How do you bind a site that offers both bare backbone and greasy side chains? A sheet edge needs hydrogen-bond partners in register, while the nonpolar residues on either face need covering without crowding the polar groups among them. That is the problem posed by this DUF4180 domain-containing protein from Bacteroidota. Everything said here about structures and binding comes from computed predictions, with nothing measured.

The target sequence is: MKIEAHNINDTNIAEVISEANVINKVEDGIDLLGNLYYQGFDRIIIYEKNITPVFFDLKTGIAGEILQKFSNYRVQLAIVGDFSKYNSKSLNNFIY

The starting 94-residue minibinder is: QKILIISLDEEDEEYEIEEEDEDEDGEKITISAKVFKENGIVIILITVKIGKKKKYFLLFGNPDEELDFFLPFKDEDGEIIVKIEAKLKKKKKQ

Here is the predicted structure of the unmutated complex.
């Protein structure tokens, strides 16, 4: 796993570059957040290909638990990728 | 550098915004955002289209704070920086 740092204006952005999954479970997301927060990053970019597909199934609660911690630390998260593969509209609408 | 400003309304559970612009070479740039809330968490799906290429971003943030994110859009032709500013506005403060 490689962290590519971007300092643009007032923001410190950590772009996570990996060949393997970075987030497979809630603890992985929380550990990543804590590590990068300690290093002074307040923006984190992760690629969708590096995140377990169940994260995007919101009923699992994985995303909610991780994002609650991001909110608590006031760290903003951006996920980059192609989200169309998650059964069409469920992710984009968050419909139950 | 392109800037998209999103005003989020607390009463709306979901809305879409689309902005069009051009890069320095005249290539059309389309930035659209779909905004929704999940358990008090604001989620913004950003679609950036440059020509026929598309990239998608999910932004997560606190609805009480301004979201300010610089997204590096890197492809085989180079890199551009997309700045996203999202300001949460209450429709009326009573």
């Amino acid at each position: 796993m490689k962290i590519e740092a971007h300092n643009i204006n007032d923001t410190n952005i950590a772009e996570v570059i990996s060949e393997a999954n970075v987030i497979n479970k809630v603890e992985d997301g929380i550990d990543l957040l804590g590590n990068l927060y300690y290093q002074g990053f307040d923006r984190i970019i992760i690629y969708e290909k590096n995140i377990t597909p169940v994260f995007f199934d919101l009923k699992t609660g994985i995303a909610g638990e991780i994002l609650q911690k991001f909110s608590n630390y006031r760290v903003q998260l951006a996920i980059v990728g192609d989200f169309s593969k998650y059964n069409s509209k469920s992710l984009n609408n968050f419909i139950y | 550098q392109k800037i998209l400003i999103i005003s989020l309304d607390e009463e709306d559970e979901e809305y879409e915004i689309e902005e069009e612009d051009e890069d320095e070479d005249g290539e059309k740039i389309t930035i659209s955002a779909k905004v929704f809330k999940e358990n008090g968490i604001v989620i913004i799906l950003i679609t950036v289209k440059i020509g026929k290429k598309k990239k998608y971003f999910l932004l997560f943030g606190n609805p009480d704070e301004e979201l300010d994110f610089f997204l590096p859009f890197k492809d085989e032709d180079g890199e551009i920086i997309v700045k996203i500013e999202a300001k949460l506005k209450k429709k009326k403060k009573q």

Binder strand 5 pairs with the target's edge through backbone hydrogen bonds, from Y56 to target G81 and from L58 to target I79. Binder F60 reaches the helix carrying target L67, while F69 on strand 6 lies across target R43, I45 and Q76 through A78. Each mutant is compared with the parent, meaning the best design so far, and every edit is on the binder.

The first mutant combines L45→P in strand 4, L59→W in strand 5 and E79→R in a loop, and is predicted to be harmless but no better. L59 rests against target A78, whereas the larger tryptophan only grazes target L77 and A78. The other two positions have marginal contacts at most, before and after. Binder N62 engages target S71 and R74 more closely, perhaps compensating. The parent stays.

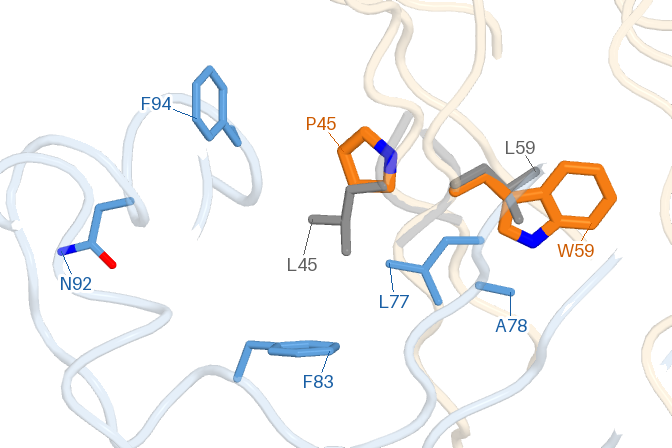
L59→W and L45→P near target L77, A78, F83 and F94, with old side chains gray, new ones orange and target residues blue. These views use one predicted model apiece and draw its polar contacts as dashes; the discussion ignores those that don't recur across predictions.

With I6→V in strand 1 and D68→T and P72→I in strand 6, the predicted effect is neutral, so nothing is kept. Position 68 bonds to target R43 and Q76 through its backbone, which threonine does equally well. Isoleucine at 72 adds target H6 to proline's contact with target I45, but binder F69 slips off target R43 and I45. Position 6 stays outside the interface.

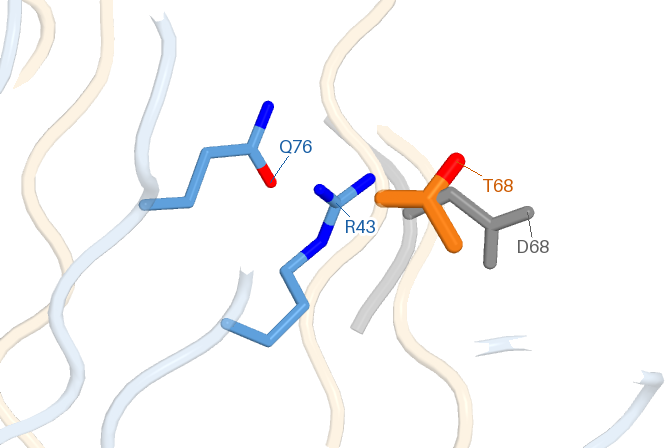
D68→T beside target R43 and Q76.

K34→S in strand 3, together with F60→W in strand 5, is disfavored by the calculation. Tryptophan keeps phenylalanine's contacts with target L67 and I79 and adds target F55, while serine newly meets target F94. These gains do not explain the result, though the indole may be an awkward fit between helix and sheet.

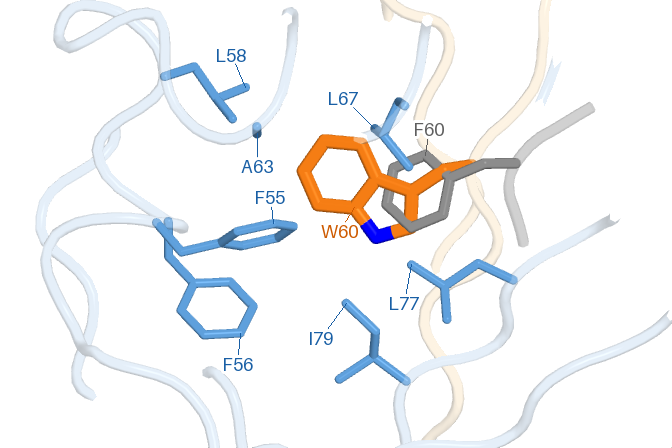
F60→W among target F55, L67 and I79.

The mutant carrying E65→A in a loop and L67→P in strand 6 is expected to be a weaker binder. Neither residue at 65 holds on to the target. Proline loosens leucine's contact with target Q76, and the backbone hydrogen bond from binder E66 to that glutamine disappears. Proline lacks an amide hydrogen and restricts the backbone, so it may distort this stretch of strand.

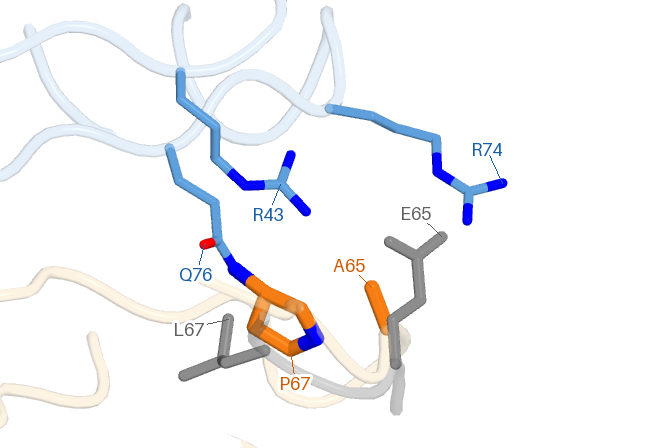
L67→P and E65→A near target R43, R74 and Q76.

N39→E in a loop and Y56→K in strand 5 make a design that is more likely to bind, by the model, and it becomes the parent. Where asparagine had no lasting contact, glutamate lies against target L58 and K59, and the lysine's positive charge plausibly suits it. Binder K56 preserves both the backbone bond to target G81 and the contact with target F83, so a ring seems unnecessary there. The new loop contact is the likelier benefit, but neither edit is tested alone.

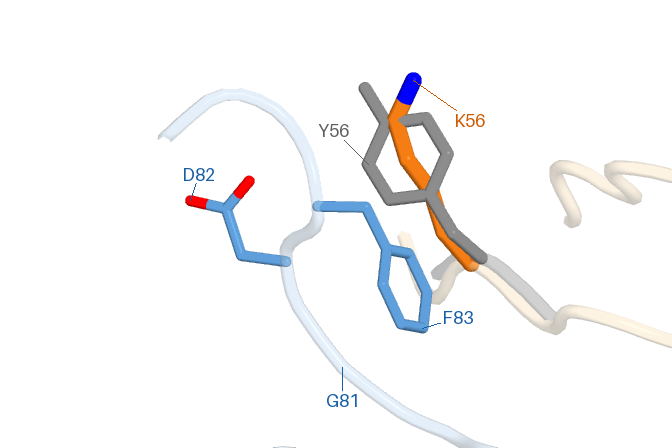
Y56→K beside target G81, D82 and F83.

For L59→H in strand 5, with the loop edits N62→F and E65→K, the predicted effect is negative. Histidine leaves target A78 for target Q76 and a hydrogen bond to the backbone of target L77, and binder L67 loses its hold on that glutamine. Phenylalanine spreads over target L67, Q68 and S71, while position 65 remains peripheral. The new contacts may not repay the nonpolar cover given up on the sheet.

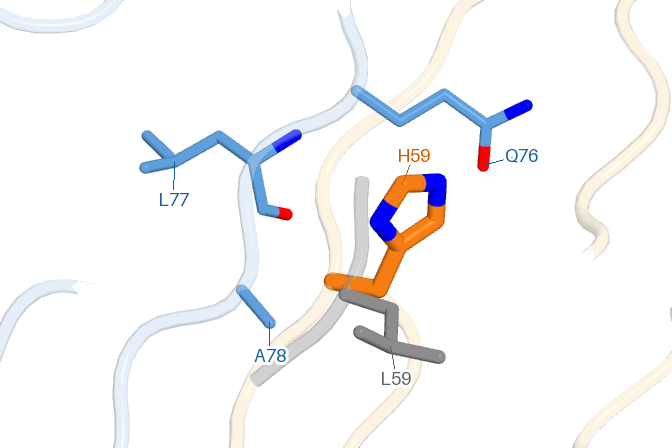
L59→H next to target Q76, L77 and A78.

F60→V in strand 5, E65→M in the loop and F69→Y in strand 6 are together predicted to be very harmful. Short valine still reaches target L67 but loses target L77 and I79. Tyrosine hydrogen-bonds to the backbone of target L77 while giving up target R43 and I45, and methionine finds no partner. Binder F36 and E38 also lose contacts along target S88 to L91. Packing suffers on both faces of the sheet, so the blame cannot be assigned to one edit.

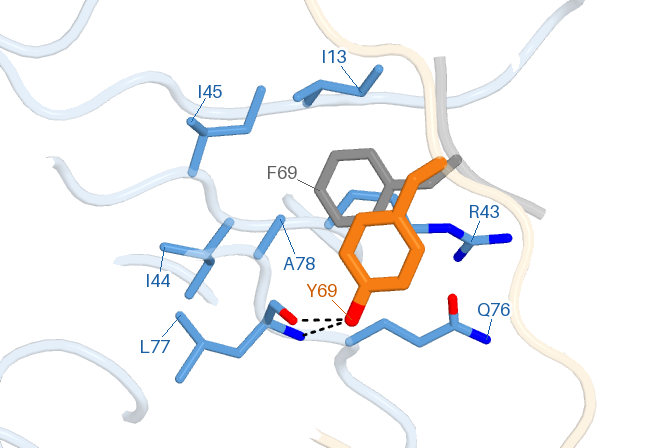
F69→Y with target R43, I45, Q76, L77 and A78.

Next comes L45→M in strand 4 with F69→L and P72→V in strand 6, which is expected to be a much weaker binder. Methionine gains target L91 and F94. However, leucine retains only target Q76 from phenylalanine's broad footprint, and valine moves from target I45 to H6. Both strand 6 positions thus abandon target I45, and uncovering that nonpolar patch is a likely cost.

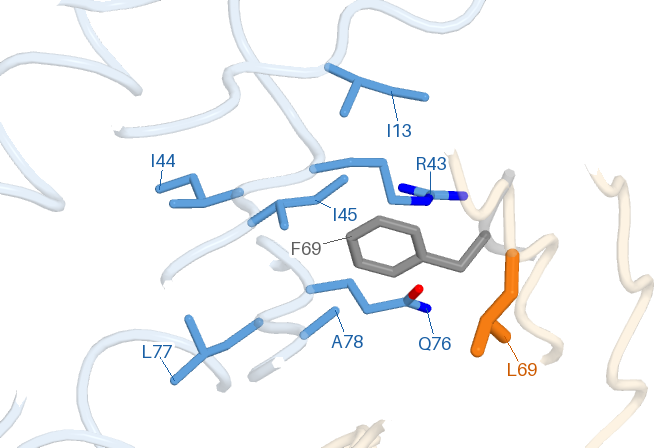
F69→L with target R43, I45, Q76 and A78.

The calculation disfavors E39→W in the loop combined with F57→W in strand 5 and L71→Y in strand 6. W39 trades target K59 for target A63, G64 and L67, W57 stays on target V80, and Y71 reaches target I45 and V80. Meanwhile binder F36 and E38 let go of target S88, S90 and L91. The bulky rings may win their local contacts by displacing the neighbors.

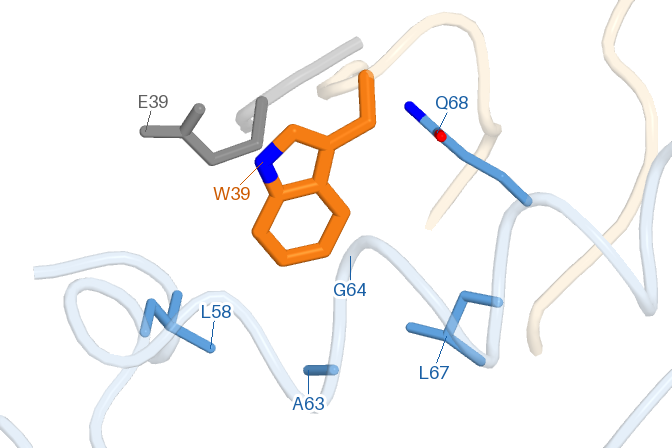
E39→W near target L58, A63, G64 and L67, with the old binder laid onto the new pose.

L59→A, F70→M and I81→V, in strands 5, 6 and 7, leave the design less likely to bind, by the model. Alanine only skims target A78, where leucine sat firmly. Methionine touches target T11 in place of the ring's contacts with target I8 and N9, though valine keeps its own contact with target I8. Binder D68 gains a salt bridge to target R43, apparently too little to offset the thinner packing.

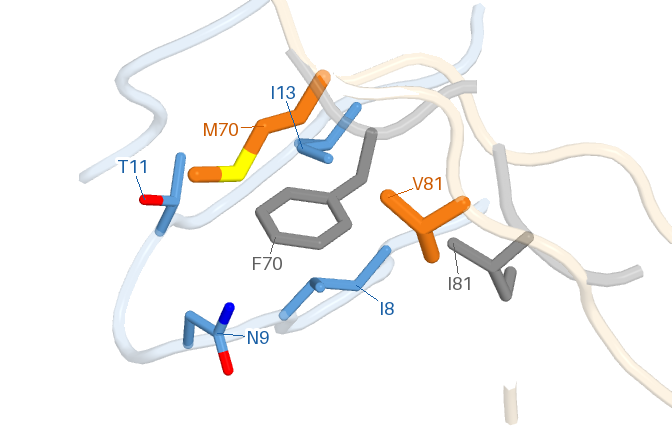
F70→M and I81→V near target I8, N9, T11 and I13.

Pairing L58→Q in strand 5 with L67→F in strand 6 is predicted to be harmful. In the parent, binder L58 nestles among target F56, F83 and L91. Glutamine keeps the backbone bond to target I79, but of that cluster it holds only F83, as might be expected of a polar amide in an oily pocket. Phenylalanine at 67 also makes poorer contact with target Q76 than leucine does.

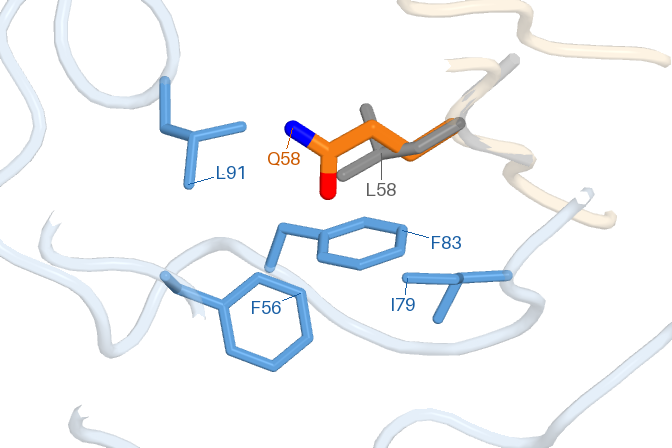
L58→Q among target F56, I79, F83 and L91.

I41→L in strand 4, F69→M in strand 6 and E79→K in a loop are favored by the calculation, and all three carry forward. L41 keeps the contact with target L67, and K79 sits clear of the target. Methionine covers less than phenylalanine but still spans target R43, I45 and A78, probably helped by its flexible, unbranched chain. Binder F70 gains target T11 and I13, and binder K74 forms a salt bridge with target E15. The benefit may come from how the whole strand settles.

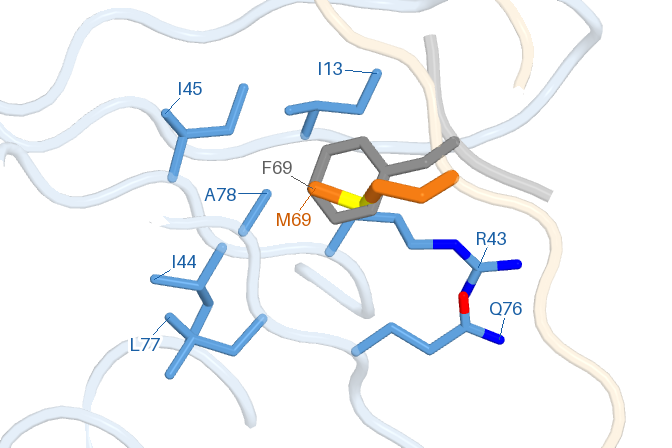
F69→M with target I13, R43, I45 and A78.

Three strand 6 edits, D68→H, M69→E and P72→N, have a strongly negative predicted effect. Histidine loses the backbone bonds to target R43 and Q76. Glutamate forms a salt bridge with that arginine but leaves target I45 and A78, and asparagine also drops target I45. An ion pair seems a poor exchange for the strand's hydrogen bonds and nonpolar cover.

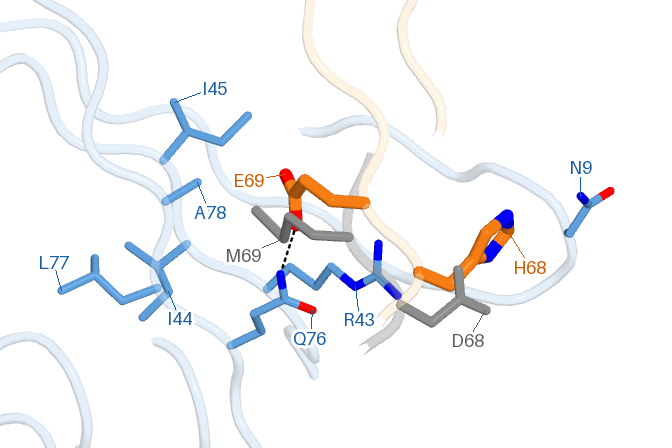
M69→E and D68→H near target R43, I45 and Q76.

With N62→S in the loop and M69→L and P72→I in strand 6, the design is far less likely to bind, by the model. Serine loses asparagine's hydrogen bond to target S71. Isoleucine holds target I45 and adds H6, but leucine merely brushes target Q76, losing methionine's reach across the sheet. Since P72→I appeared earlier in a neutral mutant and both L69 mutants fare badly, suspicion falls on leucine's shorter, branched shape.

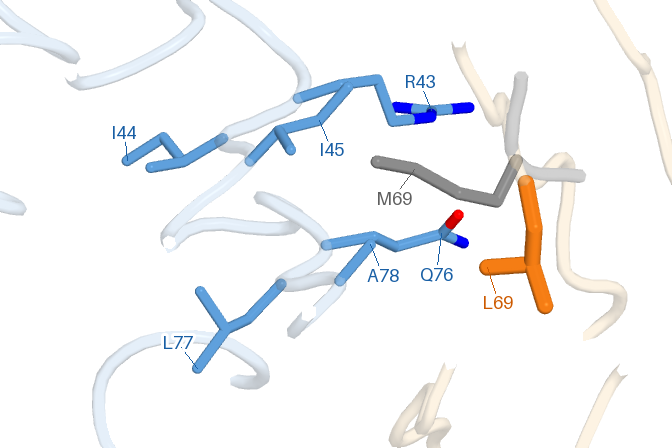
M69→L with target R43, I45, Q76 and A78.

The conservative pair L67→I in strand 6 and I80→V in a loop is expected to give a weaker binder. Position 80 loses only a faint touch on target H6. Isoleucine, like proline and phenylalanine before it, loosens the contact with target Q76, and the salt bridge from binder K74 to target E15 goes too. Leucine's particular shape appears to matter at 67.

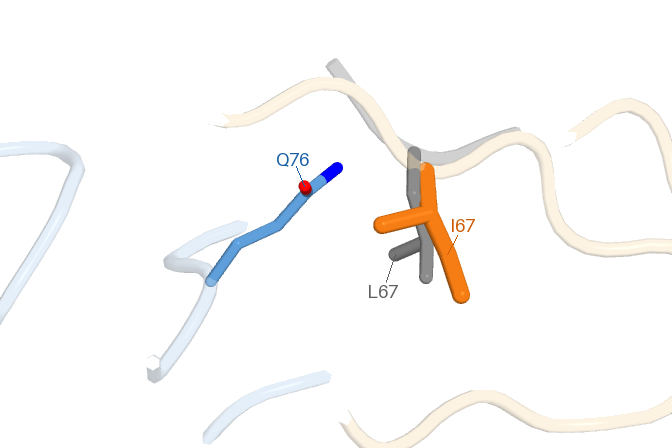
L67→I beside target Q76.

F36→N in strand 3, with K56→W and L59→Y in strand 5, is strongly disfavored by the calculation. Asparagine forfeits the ring's contacts with target S90 and F94, tyrosine sits only loosely by target A78, and the binder shifts on the target. Tryptophan keeps the same partners as lysine, target G81 and F83. Given that tryptophan at 59 was tolerated earlier, losing F36 may matter more than the added bulk.

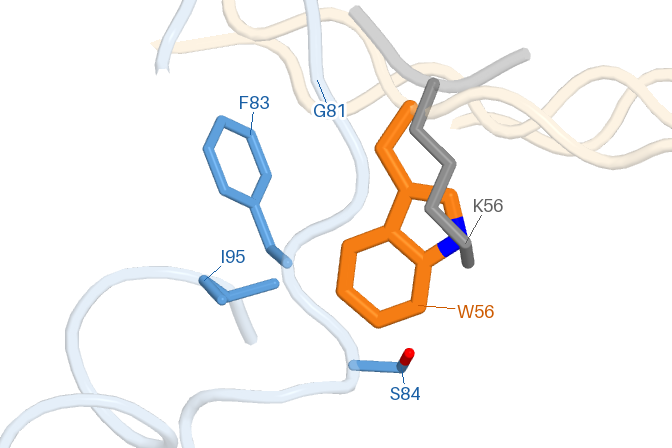
K56→W beside target G81 and F83.

The combination of F60→L, P72→I and I84→V, in strands 5, 6 and 7, is predicted to be helpful and becomes the parent. Leucine gives up target I79 but keeps target F55 and L67, suggesting that a medium side chain suffices. Isoleucine extends from target I45 to H6 and I8, covering the patch even as binder M69 withdraws from target I45. Position 84 remains outside the interface, and binder E38 gains a hydrogen bond to the backbone of target S90. P72→I has mixed outcomes across its mutants, so any benefit probably depends on its neighbors.

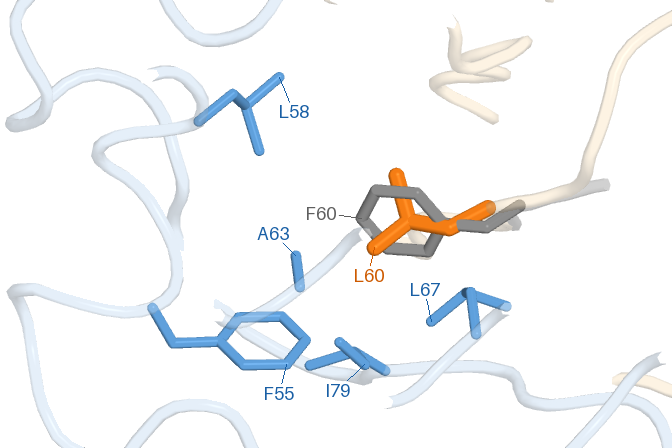
F60→L among target F55, L67 and I79.

T30→I in strand 3, T47→D in strand 4 and F70→Y in strand 6 are disfavored by the calculation, and the parent stays. Tyrosine retains target I8, T11 and I13 and adds a hydrogen bond to target N9, while position 30 makes no contact either way. Aspartate brings a charge up against target F94, which may be costly, and binder I3 and K83 both leave target I8. The contacts do not single out a cause.

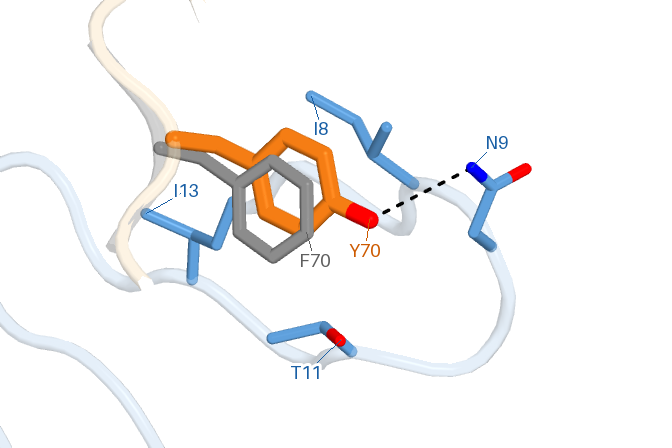
F70→Y near target I8, N9, T11 and I13.

The best design therefore carries N39→E, I41→L, Y56→K, F60→L, F69→M, P72→I, E79→K and I84→V. It is expected to be a much stronger binder than the start, and its interface is predicted with confidence.

Its sequence is: QKILIISLDEEDEEYEIEEEDEDEDGEKITISAKVFKEEGLVIILITVKIGKKKKKFLLLGNPDEELDMFLIFKDEDGKIIVKVEAKLKKKKKQ

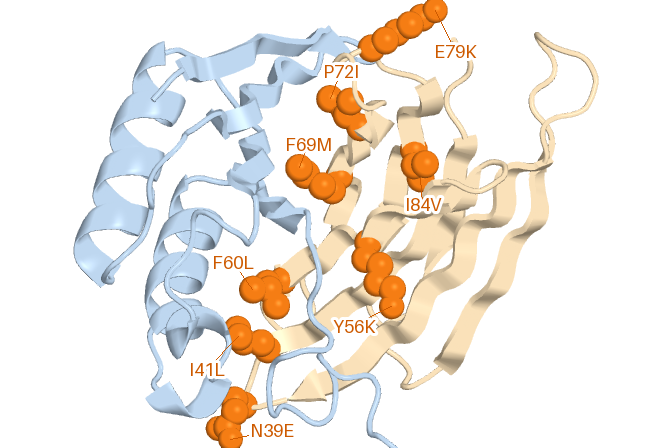
The final complex, with the target pale blue, the binder pale orange and side chains that differ from the start as orange spheres.

For this target, the predictions favor backbone pairing from binder positions 56 and 58 to target G81 and I79, and from 68 to target R43 and Q76. Around those bonds, they favor leucine at 58 in the pocket of target F56, F83 and L91, at 59 over target A78, at 60 against target F55 and L67, and at 67 beside target Q76. Strand 6 does best with flexible methionine at 69, phenylalanine at 70 and isoleucine at 72, which together cover the face from target I8 and I13 to I45 and A78. At the rim, the favored design has binder F36 and E38 against target S90, E39 near target K59, and K74 paired with target E4 and E15.

Most edits come in groups, so the cautions are inferences. The predictions argue against polar side chains at 58 or 69, leucine at 69, very small or very large residues at 60, and replacing binder L67 or F36. An added ring, hydrogen bond or salt bridge is generally disfavored when it comes at the expense of existing nonpolar packing.